Client: The target is a CT398-like coiled coil hairpin domain-containing protein from unclassified Chloroflexota.

Target sequence: MSRASSLYRLQELDLANDRAHARLAEIDRLLRGSAAVSAARVADEKARADLQRGRASVKEAELSAAGQRAKLETAERSLYGGSVRNPKELQDLQADVESLKRHLAVLEDRALETMLALEELEGAGNRAAEALASAEAAQRTEHASLAGEREQLLARTNTLLAEREVALAGVAEKDLALYSRLRESMGGNALALLRDDSCGACGVGLSAAECQTVRNRPEPVRCHQCGRILYAG

Starting minibinder: MKYYAKVIIYKEGKIISERKSEITEKLYEMIKRFLKRKAKKYKGKKRASKSNGKFYYELGKLLNASKIRGYIWKGKNLIEIILFR

Co-folded model of the target and the binder:
């Protein structure tokens, strides 16, 4: 192997490791939470609060109607029970009964309207609960898939570390020092392939003599423009 | 004798709630009186309420003596109530 080919192999391993760690970091972020689940939970909480208020409104309206019905029943017992015999008093009591009946109809209408509003809120509550359950199920499936991928990537990084140790045995200390400096300064791409007499990284044209030096010399040859180590392939 | 109510709620033409429940005779008669009072108030009129929370309804034809259907608008929602026994 040429010295450049040994460094290129090292770069392949280091780039694969970089990609694995970048994906692992992304997986860890995704495992921390879901915007969809959070939004569905907030919506469910709101729907449940609305339901509680709707139930209270029904209870209040039902109590009002029940109270009015009790008044009406008492007045009807007086009207038809025979204890009131004065014609004027009977006429007044009958007018009272009719007034109580009219008010009871208003209260019963209001009570039914609150019951119908509660039906709407129960439907919304059911939909919010279903949406939350669906979002949670989707999150569990995604988290299981991510956990499996995470395990595979961790095993991959261990394999890459072992392969890197083997690859290092073929790399001179001076070459490794150069490679490490360039990798750090150039975002992981310390080497560039020679392509059509040009540097494959920066695109600068190379002379025929420069290209022949890259192909024929055992020492690492650097691009005169970007400084990357050139490799012929 | 058993009494039932089916309540269907539509929003923008889509069903957003549908429930059928066995109900007491007392509640059946209360709902029937309610639908009758609203039908009398809105006789011959059909209204689409876009925003104002008004109740509008139209008492549908009785299919037989045991079934009554009414429609109520509340905001953008249409509420269909079917009573049967």
């Amino acid at each position: 192997m040429s010295r450049a080919s040994s460094l290129y192999r090292l770069q392949e391993l280091d780039l694969a490791n970089d990609r694995a760690h970048a994906r692992l970091a992304e997986i860890d972020r995704l495992l921390r939470g879901s915007a969809a689940v959070s939004a569905a939970r907030v919506a469910d909480e709101k729907a449940r609060a609305d339901l509680q208020r709707g139930r209270a409104s029904v209870k209040e309206a039902e109590l009002s109607a029940a109270g009015q019905r009790a008044k009406l029943e008492t007045a009807e017992r007086s009207l038809y029970g025979g204890s009131v015999r004065n014609p004027k008093e009977l006429q007044d009591l009958q007018a009272d009964v009719e007034s109580l009946k009219r008010h009871l109809a208003v209260l019963e209408d209001r009570a039914l309207e609150t019951m119908l509003a509660l039906e709407e809120l129960e439907g919304a509550g059911n939909r919010a609960a279903e949406a939350l359950a669906s979002a949670e199920a989707a999150q569990r499936t995604e988290h299981a898939s991510l956990a499996g991928e995470r395990e595979q990537l961790l095993a991959r990084t261990n394999t890459l570390l072992a392969e890197r140790e083997v690859a290092l045995a073929g790399v001179a200390e001076k070459d490794l020092a150069l490679y490490s400096r360039l990798r750090e300064s150039m975002g992981g791409n310390a080497l560039a392939l020679l392509r059509d007499d040009s540097c494959g990284a920066c695109g600068v044209g190379l002379s025929a003599a420069e290209c022949q030096t890259v192909r024929n010399r055992p020492e690492p040859v650097r691009c005169h423009q970007c400084g990357r180590i050139l490799y012929a392939g | 004798m058993k009494y039932y109510a089916k309540v269907i709620i539509y929003k923008e033409g889509k069903i957003i709630s549908e429930r059928k429940s066995e109900i007491t005779e007392k509640l059946y008669e209360m709902i029937k009186r309610f639908l009758k009072r609203k039908a009398k108030k809105y006789k011959g009129k059909k209204r689409a309420s876009k925003s104002n929370g008004k109740f509008y309804y139209e008492l549908g034809k009785l299919l037989n003596a045991s079934k009554i259907r009414g429609y109520i608008w509340k905001g953008k929602n249409l509420i269909e109530i079917i009573l049967f026994r």

Consultant: All structures and binding effects discussed here are computed predictions, not laboratory measurements.

Client: The first trial makes the binder substitutions I16→N/L27→F/R33→L/R37→K. Is this variant predicted to be a poorer binder than the start?

Consultant: Yes, a poorer one. Position 16 lies in strand 2 and the others in helix 1, but neither design has a reliable placement on the target, so contacts cannot explain the difference. The start remains the incumbent, our best design so far.

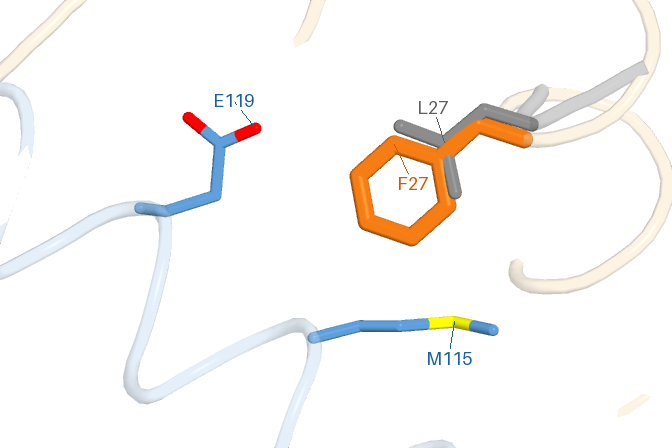
Binder L27→F near target M115 and E119, with the old binder overlaid on the new pose, the old side chain gray, the new one orange and target residues blue. The close-ups each come from a single predicted structure, whose polar contacts are dashed; the text counts only contacts that most of the models share.

Client: What happens to affinity with R19→F/I31→V, in strand 2 and helix 1?

Consultant: Predicted affinity falls. The binder loses a positive charge and shortens a hydrophobic side chain, but its position is still too uncertain to suggest a cause.

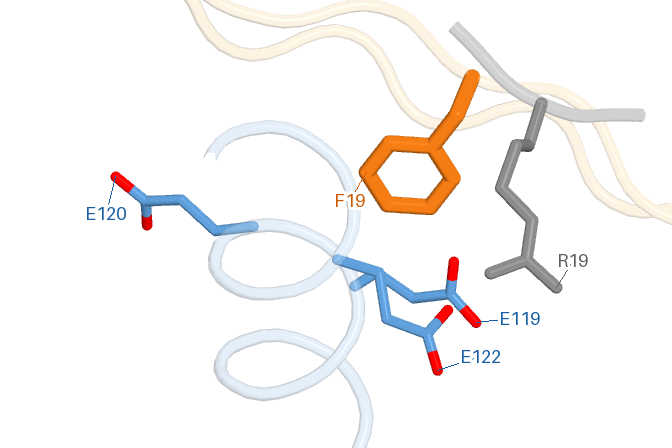
Binder R19→F with target E119, E120 and E122.

Client: Does V7→A/R33→K/F55→Y, in strand 1, helix 1 and a loop, bind more tightly than the incumbent?

Consultant: No; modelled binding is weaker. These are chemically modest substitutions, and there is no dependable interface against which to interpret them.

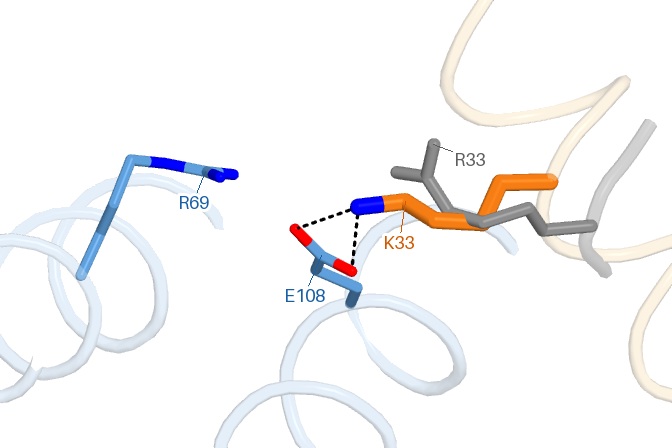
Binder R33→K with target R69 and E108.

Client: Is I9→Y/K26→P/R33→I/R37→W, in strand 1 and helix 1, favourable or unfavourable for binding?

Consultant: Unfavourable, by prediction. The helix loses positive charges and gains a proline that could disturb it, though without a trustworthy pose either explanation is conjecture.

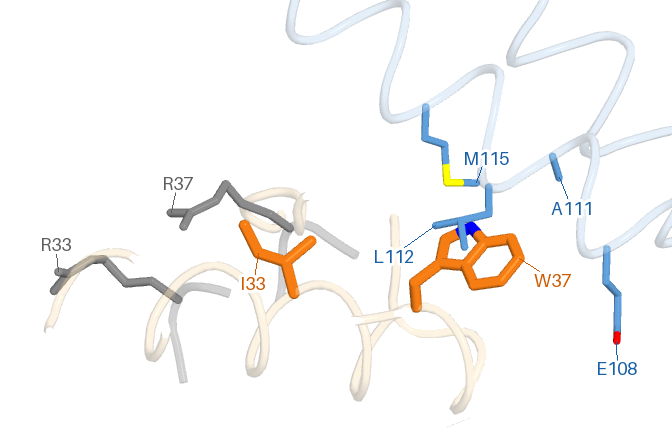
Binder R37→W/R33→I with target E108, A111, L112 and M115, the old binder overlaid on the new pose.

Client: Is the strand 2 variant S17→T/R19→Y a poorer binder?

Consultant: Yes, it is predicted to be poorer, so the start stays. Again an aromatic ring replaces binder R19, and again no clear docking arrangement explains the result.

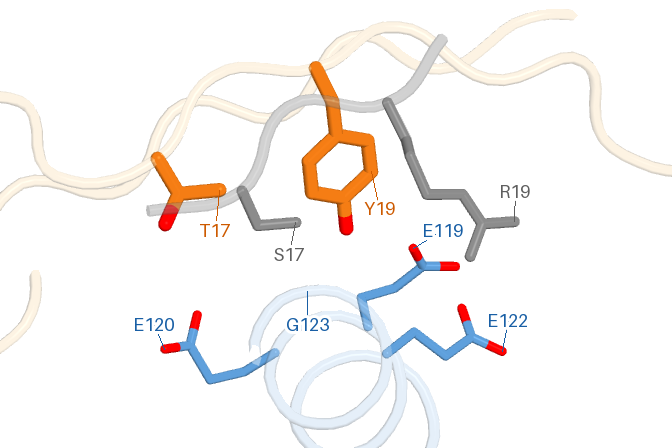
Binder S17→T/R19→Y with target E119, E120, E122 and G123.

Client: What happens to affinity with A5→K/S17→N/L27→Q/K74→Y, in strand 1, strand 2, helix 1 and strand 3 respectively?

Consultant: Predicted affinity rises sharply, and this becomes the incumbent. The binder now has a well-defined place on the target's helices. Its K5 forms a salt bridge with target E119, its Q27 hydrogen-bonds to target E62 and rests against M115, and its Y74 meets target E113. Binder N17 only grazes target E119, G123 and R127. Lysine and a hydrogen-bond donor plausibly suit this acidic surface, but no single substitution can take the credit.

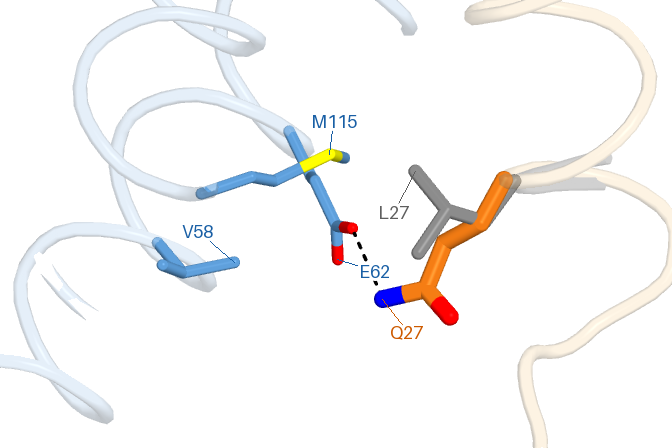
Binder L27→Q with target V58, E62 and M115, the old binder overlaid on the new pose.

Client: In helix 1, binder M30 touches target E108, A111 and M115, and binder I31 also touches M115. Does M30→K/I31→R bind more tightly?

Consultant: No; predicted binding is far weaker, and the pose becomes uncertain. Charged side chains probably suit the nonpolar patch at target A111 and M115 poorly, despite the acids nearby.

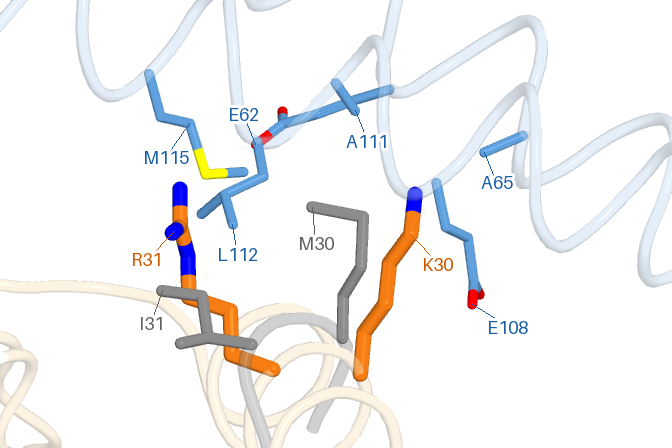
Binder M30→K/I31→R overlaid on the earlier pose, with target E62, E108, A111, L112 and M115.

Client: Binder Q27 contacts target E62 and M115, while binder I79, in strand 4, lies against target L116. Is Q27→N/I79→R favourable or unfavourable?

Consultant: Unfavourable in the predictions. Binder N27 keeps the hydrogen bond to target E62 but loses the packing against E62 and M115. Binder R79 still touches target L116 and adds a salt bridge to E120. Elsewhere, binder R19 gains a bridge to target E122, binder I31 shifts from target M115 to L112, and binder R33 stops packing against target R69. Glutamine's longer reach may matter more than extra salt bridges, though the two substitutions are not separated.

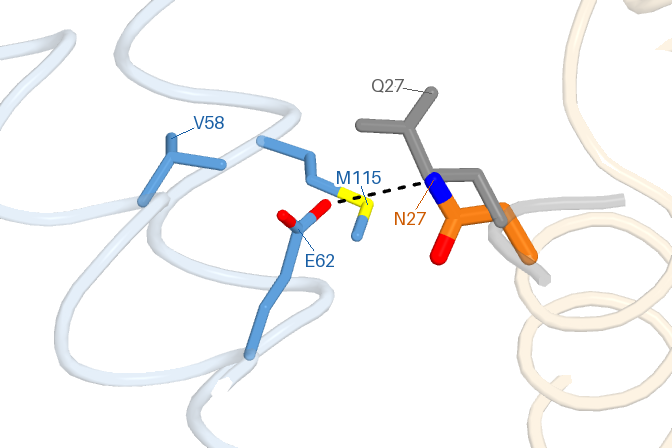
Binder Q27→N with target V58, E62 and M115.

Client: Binder K5 and R19 pair with target E119, binder R37 pairs with target E108 and D109, and binder I72, in strand 3, brushes target L112 and L116. Is K5→L/R19→P/R37→H/I72→V a poorer binder?

Consultant: Yes, far poorer by prediction, with no reliable placement. Removing the basic side chains behind those salt bridges is a likely cause, and proline may also disrupt strand 2.

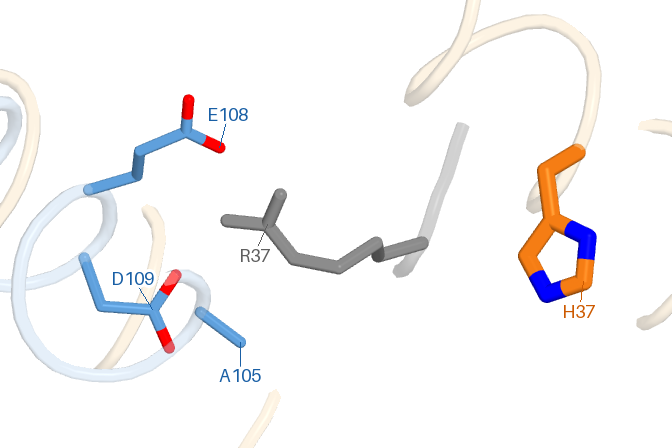
Binder R37→H overlaid on the earlier pose, with target A105, E108 and D109.

Client: What happens to affinity with M30→L/I31→V/R37→N? Binder M30 and I31 lean on target M115, and binder R37 touches target A105 besides making its salt bridges.

Consultant: Computed affinity falls steeply, and the docking is no longer well defined. Short, neutral asparagine cannot replace arginine's salt bridges, which may explain it, although the other substitutions could contribute.

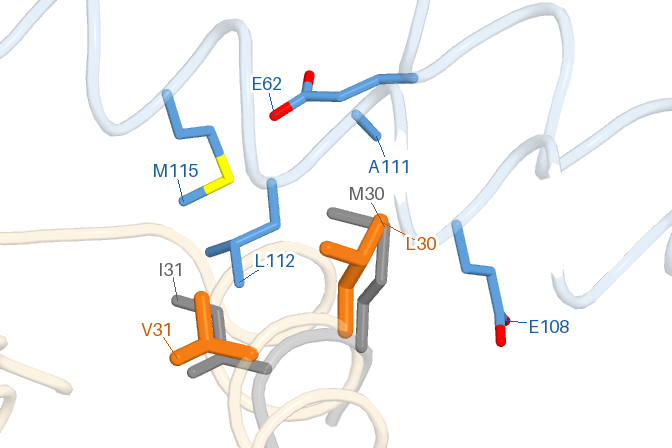
Binder M30→L/I31→V with target E62, E108, A111, L112 and M115.

Client: Binder R19, R33 and K38 form salt bridges with target E119, E108 and D109 respectively, and binder M30 covers the nonpolar patch. Does R19→L/M30→K/R33→E/K38→A bind more tightly?

Consultant: No; modelled binding is much weaker, and no convincing pose remains. The variant removes those bridging groups, puts an acid where target E108 could repel it, and again charges position 30. Any of these could be responsible.

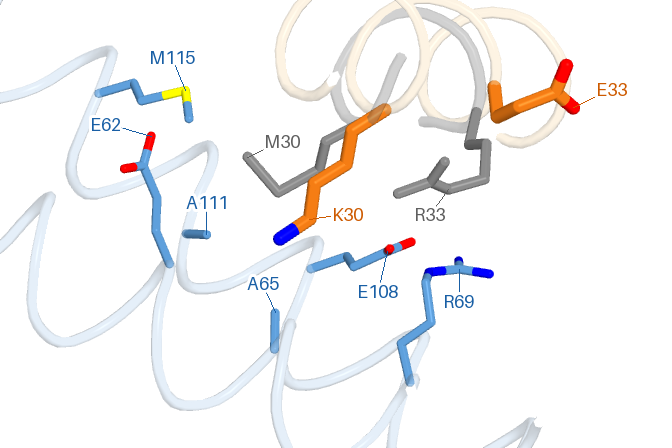
Binder M30→K/R33→E overlaid on the earlier pose, with target E62, R69, E108, A111 and M115.

Client: Is M30→L/L35→F favourable or unfavourable? Binder M30 meets target E108, A111 and M115, whereas binder L35, also in helix 1, has no consistent target contact.

Consultant: Favourable by prediction, and both substitutions join the incumbent. Binder L30 sits against target E108 and M115, keeping this position hydrophobic. Binder F35 makes no lasting target contact either, so any benefit from it may come through the binder's own fold. The contacts do not explain the gain, but the result suggests that leucine 30 was not the main problem in M30→L/I31→V/R37→N.

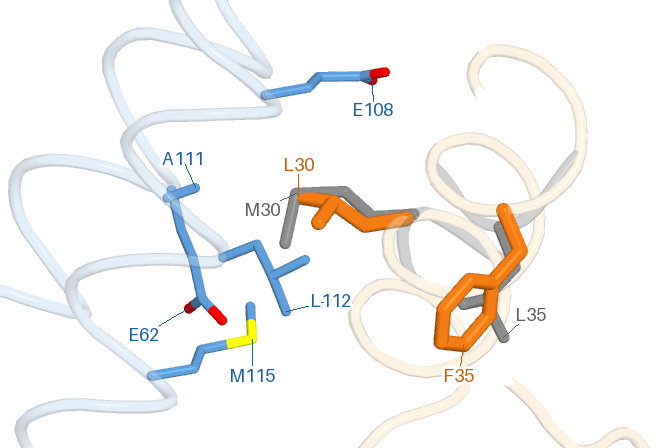
Binder M30→L/L35→F with target E62, E108, A111, L112 and M115.

Client: On the strands, binder I9 skims target E120, binder I72 skims target L112 and L116, and binder I79 rests on L116. Is I9→M/I72→L/I79→V a poorer binder?

Consultant: No, it is a better binder in the predictions and becomes the incumbent. Binder M9 reaches target L116 and E120, and binder L72 settles against L116, which the smaller V79 now hardly meets. Binder N17 and Y74 gain hydrogen bonds to the backbones of target E119 and A117 respectively, and Y74 also contacts L116. Together, the substitutions seem to let the sheet fit more closely around that leucine.

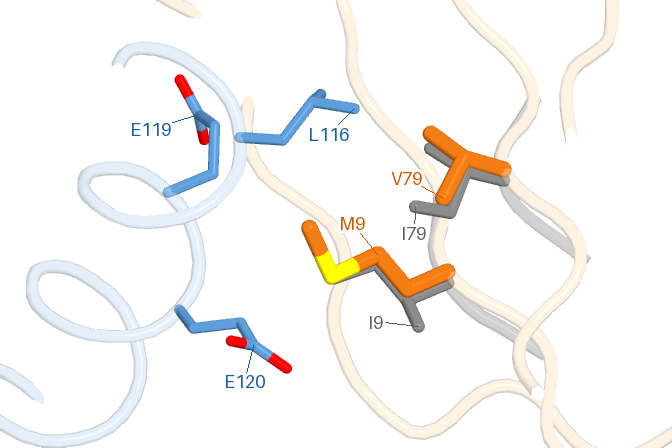
Binder I9→M/I79→V with target L116, E119 and E120.

Client: Binder K5 pairs with target E119, binder M9 and Y74 both contact target L116 and E120, and Y74 hydrogen-bonds to target A117. What happens to affinity with K5→A/M9→I/Y74→R?

Consultant: Predicted affinity falls a long way, and the placement becomes unreliable. An earlier incumbent docks well with isoleucine at position 9, so losing the lysine's charge, the tyrosine's ring or both is the likelier cause.

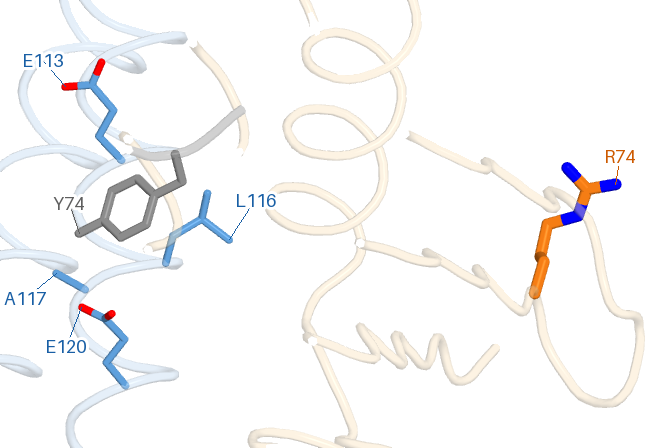
Binder Y74→R overlaid on the earlier pose, with target E113, L116, A117 and E120.

Client: In helix 1, binder R33 bridges to target E108 while touching the like-charged target R69, and binder F34 lies against target D109 and L112. Does R33→K/F34→W bind more tightly?

Consultant: No; binding is predicted to be weaker. Binder W34 keeps the phenylalanine's contacts and adds a hydrogen bond to target D109, but binder K33 has no steady partner. Binder M9 also loses its packing against target L116, as does binder Q27 against target E62 and M115. The missing salt bridge may be costly, or the larger ring may shift the binder.

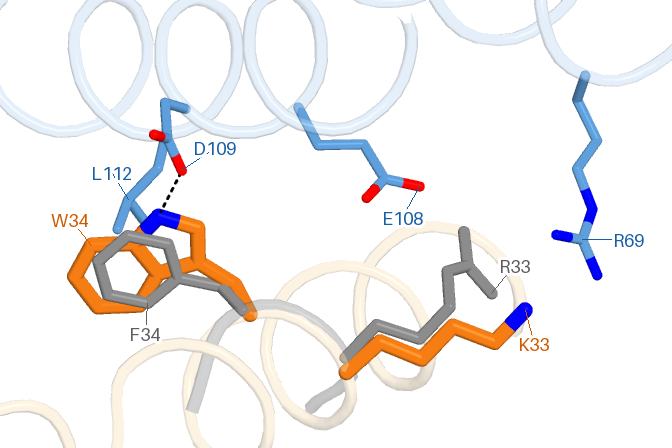
Binder R33→K/F34→W with target R69, E108, D109 and L112.

Client: Which design is best overall?

Consultant: The incumbent carrying A5→K/I9→M/S17→N/L27→Q/M30→L/L35→F/I72→L/K74→Y/I79→V. It is predicted to bind far better than the start, with a confidently modelled interface.

Its sequence is: MKYYKKVIMYKEGKIINERKSEITEKQYELIKRFFKRKAKKYKGKKRASKSNGKFYYELGKLLNASKIRGYLWYGKNLVEIILFR

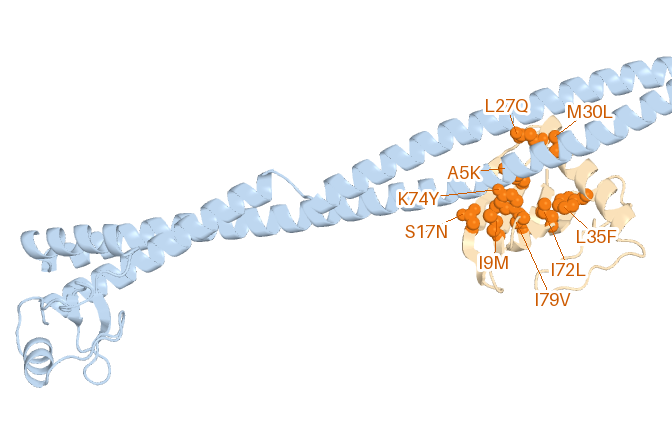
The whole final complex, with the target pale blue, the binder pale orange and side chains that differ from the start as orange spheres.

Client: What does this target want from a binder?

Consultant: The predictions favour hydrophobic contact along target A111, L112, M115 and L116, bordered by positive charges that meet the surrounding acids.

On the binder's helix, that means nonpolar L30, I31 and F34, with R33, R37 and K38 supplying salt bridges to target E108 and D109. Binder Q27 offers both a hydrogen bond to target E62 and the reach to touch M115.

On the binder's sheet, M9, L72 and aromatic Y74 gather around target L116. Binder K5 and R19 pair with target E119, binder V7 lies against it, and binder N17 and Y74 hydrogen-bond to the target's backbone.

The predictions disfavour variants that put charges at binder positions 30 and 31, strip away the salt-bridging side chains, shorten Q27 or combine lysine 33 with tryptophan 34. An added salt bridge or hydrogen bond need not help when packing is lost elsewhere. Since every trial changes several residues, these preferences for individual positions remain inferences.